# Substitutions in a minibinder against a lipocalin-like protein

The starting design was a 63-residue helical minibinder set against a lipocalin-like domain-containing protein from Chitinophagaceae, whose sequence here may represent a single domain.

Target sequence: MKHTFPFLLAALLLLAITSCSKSDDERGASTAVATSLRSGTWRVTTYSDNGADETTDFNSFTFIFTNSGTVTATNSILTANGTWSTGIDDSKHKLNLNFSSPAFFSEISEDWEIVSQSSTQVSLRHVSGGSGEIDLLVFQKN

Starting binder sequence: WFHEYVEWAMERLTPKEQRELFNYLLDSFRRFLEEIGGSEEEAYVYIYGLAKEFFEEAMRKKQ

Predicted complex (target, then binder):
């Protein structure tokens, strides 16, 4: 992380110039989501596990996404700790979540596809391999 | 005391049991505050007892 940072920044600028015409929206969406998430606190308003509404497992938590790539979810009963990142994988904008505790938070610890985003809402989808099962997760800013 | 106990118990429960305990405690906490009208401290004392009973029953079933 020593002197390579300026080169990465310069490469981003070059990509921005060339991507003005093609992939600005894709990169912009991932960057916009990261910027939005780092601001304020968030709650889950929807969690669907292959059509089963399990929102109540997660909607009592307040989520905080830090600049350092940590995420915490806290309510009166529990604190869950994890990491988060955004990026592009397989031409899709992704929000990666990885909660280390408690174990049932593994249900939302996925490489989520960003379906839509705004300054106050991030809508996510994950498609399970093999079966095509679809999970939905929506964060709303408090 | 309360959060330390719950974290300790959660580490010894399966993910399914963790969800069950969590939802049970959250519902009980909310009912205590909203419907019975107690204080937060009283609510924590109440659900601490519930958590202990839940955990002991869960461990007994694994015997």
């Amino acid at each position: 992380m020593k002197h390579t940072f300026p080169f990465l920044l310069a490469a981003l600028l070059l990509l921005a110039i060339t991507s003005c015409s093609k992939s600005d929206d894709e990169r912009g969406a991932s960057t916009a989501v990261a910027t939005s998430l780092r601001s304020g606190t968030w709650r889950v308003t929807t969690y669907s596990d292959n059509g089963a509404d399990e929102t109540t497992d997660f909607n009592s938590f307040t989520f905080i996404f830090t600049n350092s790539g940590t995420v915490t979810a806290t309510n009166s009963i529990l604190t869950a700790n994890g990491t988060w990142s955004t990026g592009i994988d397989d031409s899709k904008h992704k929000l990666n979540l990885n909660f280390s505790s408690p174990a049932f938070f593994s249900e939302i610890s996925e490489d989520w596809e960003i379906v839509s985003q705004s300054s106050t809402q991030v809508s996510l989808r994950h498609v399970s391999g093999g079966s095509g099962e679809i999970d939905l997760l929506v964060f709303q800013k408090n | 005391w309360f959060h330390e106990y719950v974290e300790w118990a959660m580490e010894r429960l399966t993910p399914k049991e963790q969800r069950e305990l969590f939802n049970y405690l959250l519902d009980s906490f909310r009912r205590f505050l909203e419907e019975i009208g107690g204080s937060e401290e009283e609510a924590y004392v109440y659900i601490y007892g519930l958590a202990k009973e839940f955990f002991e029953e869960a461990m007994r079933k694994k015997q």

All structures were modelled, and whether a substitution strengthened, weakened or maintained binding was decided by computation, not measurement.

The binder's second helix supplied most of the interface. Its F22 lay among target F61, N75, I77, L78 and F104, while L25 and L26 leaned on I77, and F29 on S76. R19 formed salt bridges with target E54, D57 and E107, and N23 hydrogen-bonded to D57. Near the start of this helix, P15 touched target A103, and Q18 bonded to the backbone of A103 and F104.

From the first helix, F2 met target I77 and M10 met L78. Binder H3, along with Y44 in the third helix, hydrogen-bonded to the backbone of target S76. Each variant was compared with its parent, the best design up to that point.

## 1. H3->F

This variant ranked far worse than the starting design. Binder H3 had hydrogen-bonded to the target's S76 backbone, which a phenylalanine ring cannot do. That loss may have mattered in this sequence, but the variant had no reliable placement from which to judge.

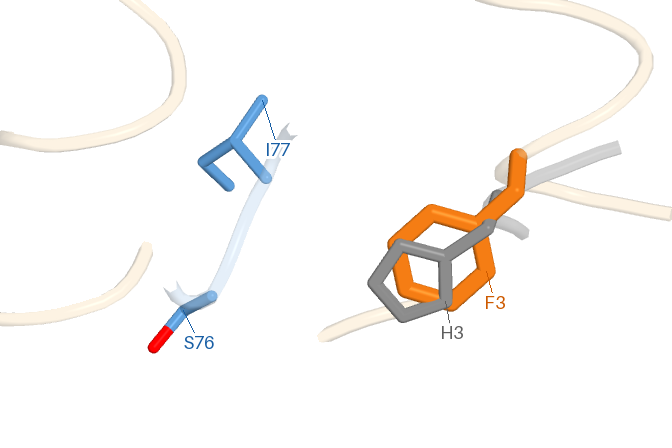
H3->F near target S76 and I77, with the old side chain gray, the new one orange and target residues blue. Only one of the repeated predictions is pictured each time, with dashes for its possible hydrogen bonds; a bond that most other predictions lack is treated as absent in the text.

## 2. N23->D + F29->A + R30->L

Predicted binding was much weaker. In the binder's second helix, N23 had bonded to target D57, F29 had rested on S76, and R30 had grazed S60. No dependable complex emerged. An aspartate facing D57 could be repelled, and alanine offers little surface, but the substitutions were not separated.

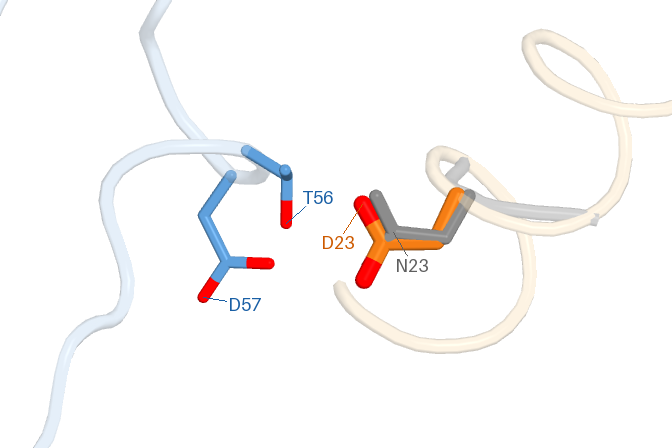
N23->D beside target T56 and D57, with the variant overlaid on the earlier pose.

## 3. F29->R

The substitution was computed to be strongly unfavorable. It replaced the binder's aromatic ring against target S76 with a flexible, charged chain. The model could not settle on a pose, so the contacts did not explain the loss.

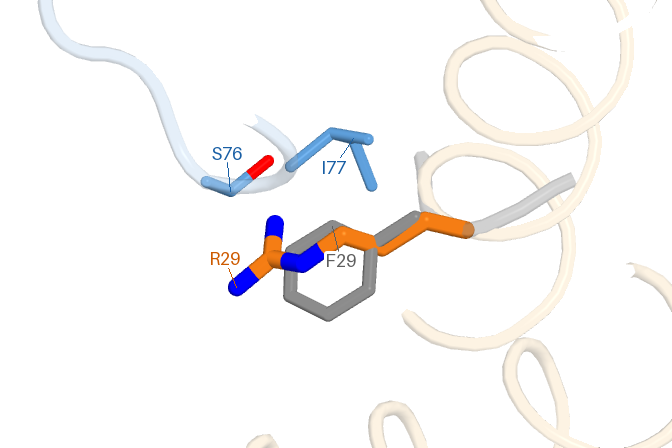
F29->R with target S76 and I77.

## 4. N23->R

The variant ranked better and became the parent. In the binder's second helix, the hydrogen bond from N23 to target D57 gave way to a salt bridge from R23. With binder R19 also beside D57, the gain probably reflected a closer match between positive side chains and this acidic patch.

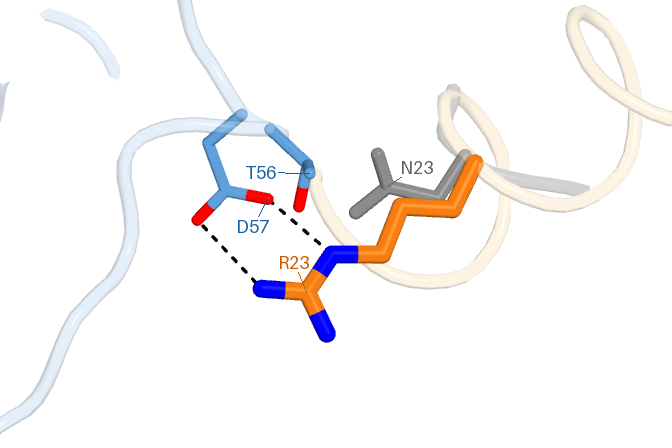
N23->R with target T56 and D57.

## 5. R23->A + F29->W

This pair was predicted to impair binding severely, and the binder's placement became uncertain. Alanine removed the new salt bridge to target D57, while tryptophan enlarged the ring that had lain against target S76 and I77. Losing the charge pair was a plausible cause, though crowding could have contributed.

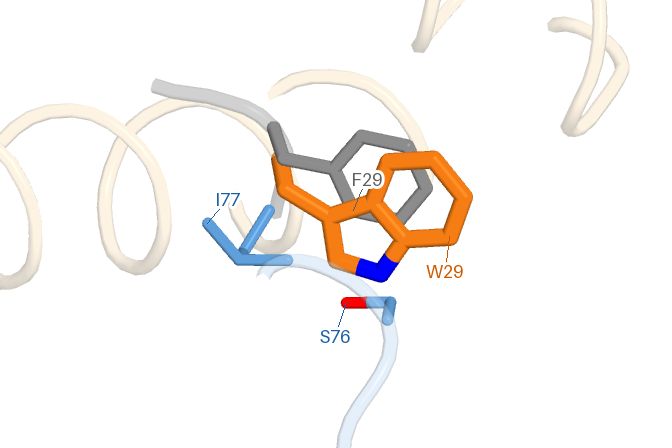
F29->W with target S76 and I77.

## 6. F2->Q + M10->V

The variant ranked well below the parent. Both positions lay in the binder's first helix, where F2 had covered target I77 and M10 had reached L78. Polar glutamine and short valine may have covered these hydrophobic residues poorly, although no trustworthy pose was available to check.

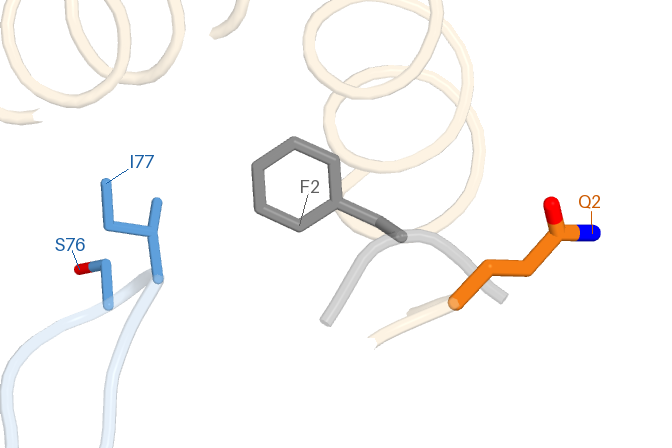
F2->Q with target S76 and I77.

## 7. F22->M + L25->I + L26->A

Predicted binding was weaker. Binder M22 kept contact with target D57, F61 and F104 but lost the ring's contacts with N75, I77 and L78. I25 still met target I77, whereas A26 hardly reached it. Binder R23 settled against D57, yet thinner coverage of the loop around I77 apparently outweighed that gain.

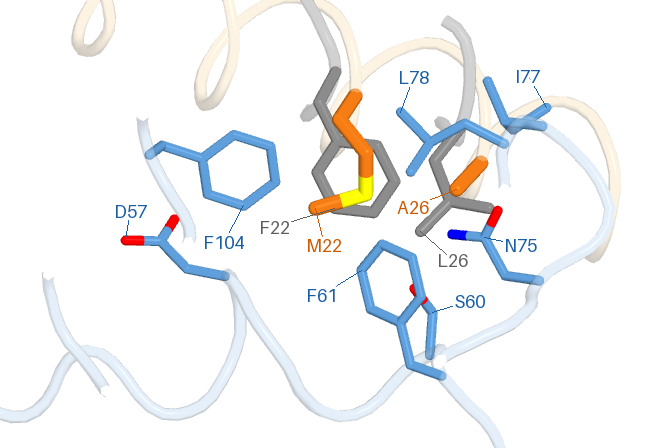
F22->M and L26->A with target D57, S60, F61, N75, I77, L78 and F104.

## 8. H3->F

Repeated on the R23 parent, this substitution was predicted to be harmful. The binder held a pose this time, with F3 against target S76, I77 and L78, but the histidine's bond to the S76 backbone was gone. Binder M10 also left L78, and R19 left F104. In this background, the ring's contacts did not seem to repay those losses.

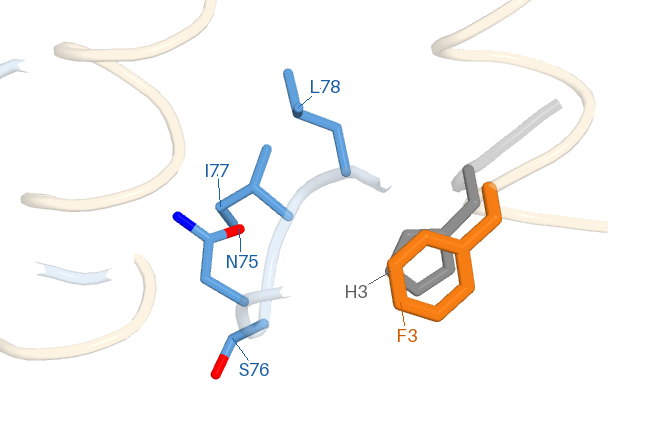
H3->F with target N75, S76, I77 and L78.

## 9. F2->I + L25->W + I47->A

The combination was computed to be very unfavorable and gave no credible pose. Binder F2 and L25 had both pressed against target I77, while I47 had brushed it from the third helix. Shrinking two side chains and enlarging another may have spoiled the fit around I77, even though all remained hydrophobic.

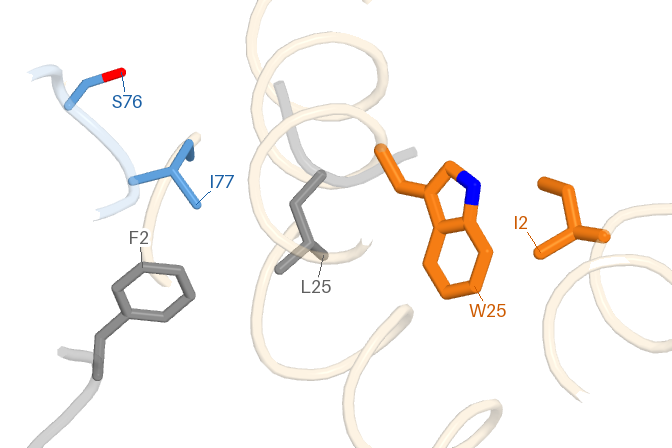
F2->I and L25->W near target S76 and I77, with the variant overlaid on the earlier pose.

## 10. Q18->R

Predicted binding was far weaker. Binder Q18 had nestled against target A103 and hydrogen-bonded to its backbone. Arginine can also donate hydrogen bonds, but its length and charge may not have suited this spot. The resulting complex was too uncertain to confirm that.

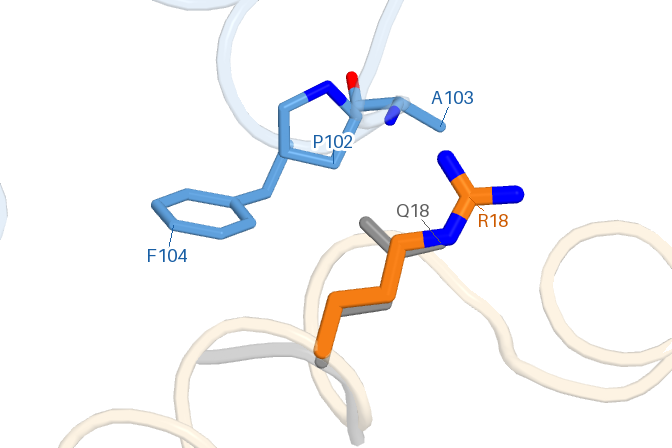
Q18->R near target P102, A103 and F104, with the variant overlaid on the earlier pose.

## 11. R19->E + Y44->R + I47->E

This variant ranked far worse, with no convincing placement. Binder R19 had touched target D57 and F104 and paired with E107, so glutamate reversed a charge facing acidic residues. In the third helix, the tyrosine bonded to the target's S76 backbone was removed, and a charge replaced I47 near target I77. Any of these could have been responsible.

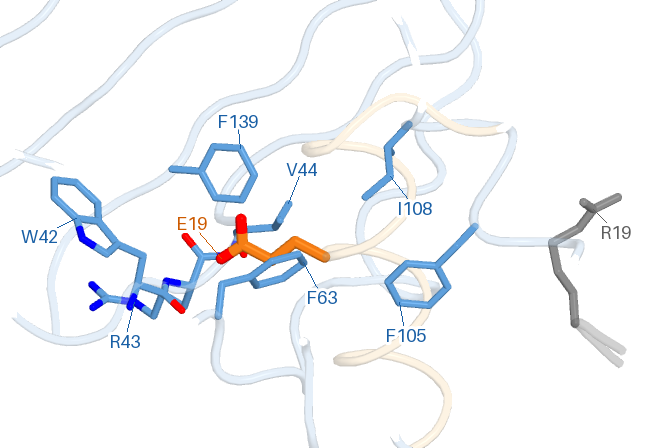
R19->E with the variant overlaid on the earlier pose, showing target W42, R43, V44, F63, F105, I108 and F139.

## 12. F2->H + V6->E + F22->Y

Together these were predicted to be highly harmful. Binder F2 and, more lightly, V6 had faced target I77, and both became more polar. Tyrosine added a hydroxyl to a ring already surrounded by target residues, including F61, L78 and F104. Poorly accommodated polar groups were a possible cause, but the pose was unresolved.

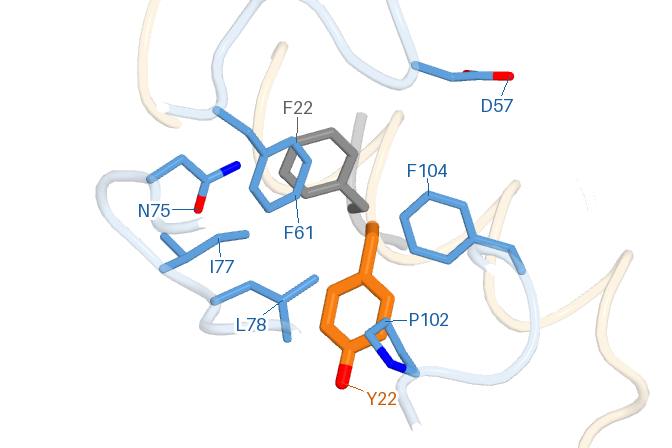
F22->Y with target D57, F61, N75, I77, L78, P102 and F104.

## 13. Y5->F + E7->R + F29->R

The set was predicted to improve binding and was carried forward. Binder position 5 had no stable target contact before or after, while R7 newly grazed target T79 and N81. R29 stayed against S76 but lacked the phenylalanine's contact with I77. Binder H3 gained a bond to the N75 backbone and contacts with S76 and L78, as M10 left L78.

A subtle reseating of the first helix may have helped, though no single substitution could be credited. F29->R had been strongly unfavorable alone in the starting design, so its effect appeared to depend on the surrounding sequence.

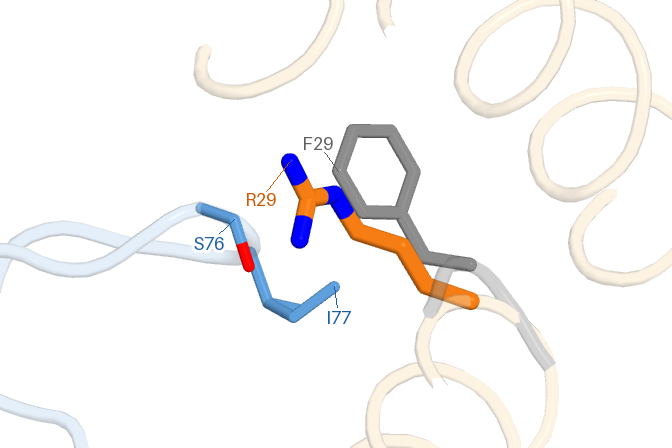
F29->R with target S76 and I77.

## 14. L25->I + Y44->F

These conservative substitutions were predicted to impair binding greatly, leaving no reliable pose. Phenylalanine lacked the hydroxyl that allowed binder Y44 to bond to the target's S76 backbone. Since I25 had still reached target I77 in variant 7, the hydroxyl was the likelier explanation, although it was not tested alone.

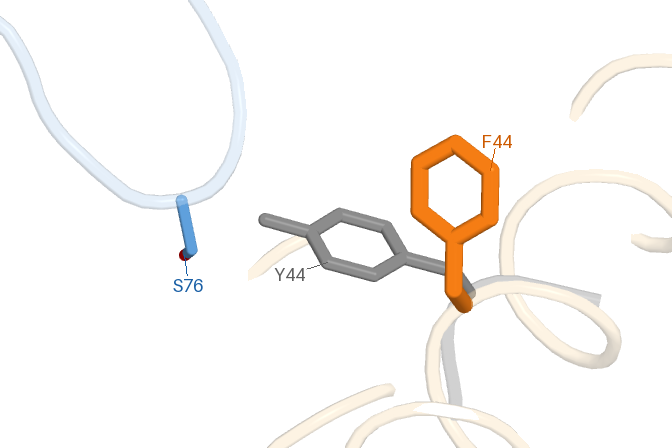
Y44->F near target S76, with the variant overlaid on the earlier pose.

## 15. R23->N + L26->M

The variant ranked much worse and could not be placed with confidence. Restoring asparagine gave up the binder's salt bridge to target D57, which variant 4 had suggested was valuable. Methionine also replaced the leucine lying against target S60 and I77, and its share of the loss was unknown.

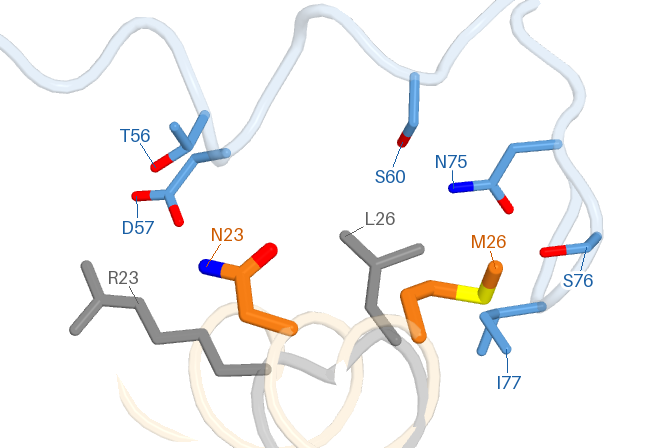
L26->M and R23->N near target T56, D57, S60, N75, S76 and I77, with the variant overlaid on the earlier pose.

## 16. Q18->W

Tryptophan here was computed to be strongly unfavorable. It replaced the binder's amide that bonded to the target's A103 backbone, and no secure pose remained. Together with the arginine result, this suggested that the site suited a compact, neutral hydrogen-bonding group better than a larger side chain.

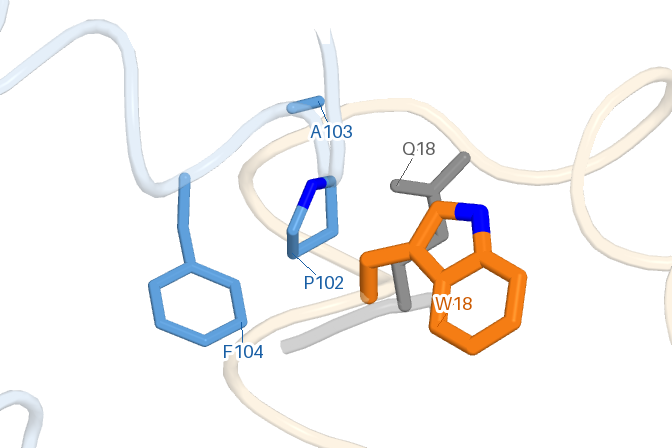
Q18->W near target P102, A103 and F104, with the variant overlaid on the earlier pose.

## 17. H3->F + F22->H

Predicted binding was stronger, and this variant became the parent. Binder H22 kept the ring contacts with target F61, I77, L78 and F104, gave up D57, and added a hydrogen bond to N75. F3 lay against S76 and I77 but lost the histidine's backbone bonds to N75 and S76 and its contact with L78. Binder P15 gained contact with F104, while Q18 settled against A103 and bonded to the F104 backbone.

H3->F had twice been unfavorable alone. H22 may have compensated by taking over hydrogen bonding at N75, but it was not tested separately, and the parent had also changed.

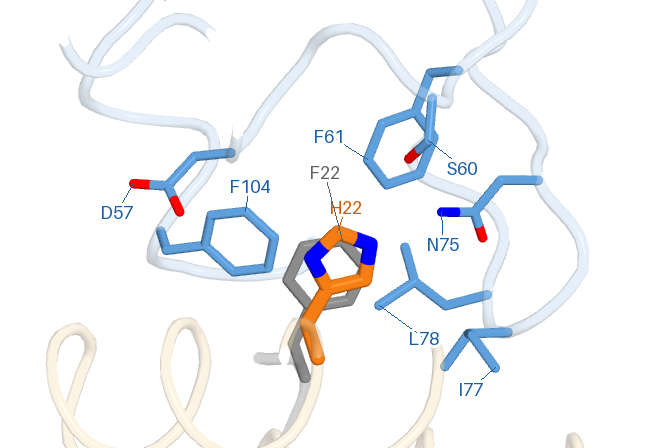
F22->H with target D57, S60, F61, N75, I77, L78 and F104.

## 18. F2->G

This single substitution ranked far worse. Without its ring, binder position 2 no longer touched target I77. Binder H22 also lost I77, L26 lost S60, and Y44 lost its bond to the S76 backbone, although M10 regained L78. The spread of these losses suggested that F2 helped seat the whole binder on the loop.

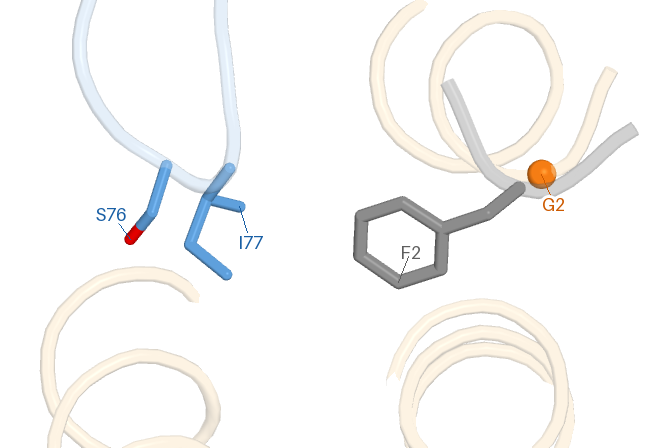
F2->G with target S76 and I77.

## 19. F2->R + I47->F

The pair was predicted to be very harmful. Binder R2 made no lasting target contact, while F47 met target I77 more fully than isoleucine had. Binder Y44 lost both its contact and its backbone bond with S76. Added bulk from the third helix did not appear to substitute for the ring at position 2.

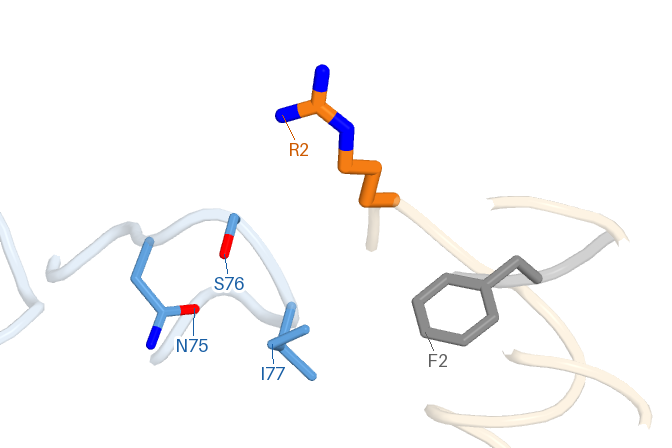
F2->R with target N75, S76 and I77, with the old binder overlaid on the new pose.

## The resulting design

Variant 17 was the best overall. It ranked far better than the starting design and had a confidently predicted interface, carrying H3->F + Y5->F + E7->R + F22->H + N23->R + F29->R.

Final binder sequence: WFFEFVRWAMERLTPKEQRELHRYLLDSRRRFLEEIGGSEEEAYVYIYGLAKEFFEEAMRKKQ

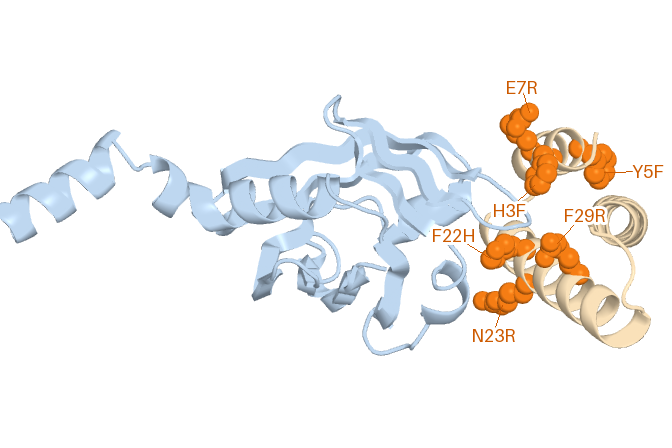
The final complex, with the target pale blue, the binder pale orange and side chains that differ from the start as orange spheres.

## What this target wants from a binder

The predictions favored hydrophobic coverage of target I77, supplied by binder F2, F3, L25 and L26. Every variant replacing F2 ranked far worse, though only glycine was tested alone. At binder position 22, they favored a ring among target F61, I77, L78 and F104, with histidine also able to bond to N75.

Around that core, they favored positive charge, with binder R19 and R23 facing target D57 and R19 also reaching E107. They also favored keeping hydrogen bonds to the target backbone, from binder Q18 to A103 and F104 and from Y44 to S76.

The changes to avoid were larger residues at binder position 18 and, on evidence from combined substitutions, acidic residues at 19 or 23, loss of the Y44 hydroxyl, and reduced coverage of target I77. Binder F3 and R29 were favored only in combination with other changes, so neither should be expected to help alone.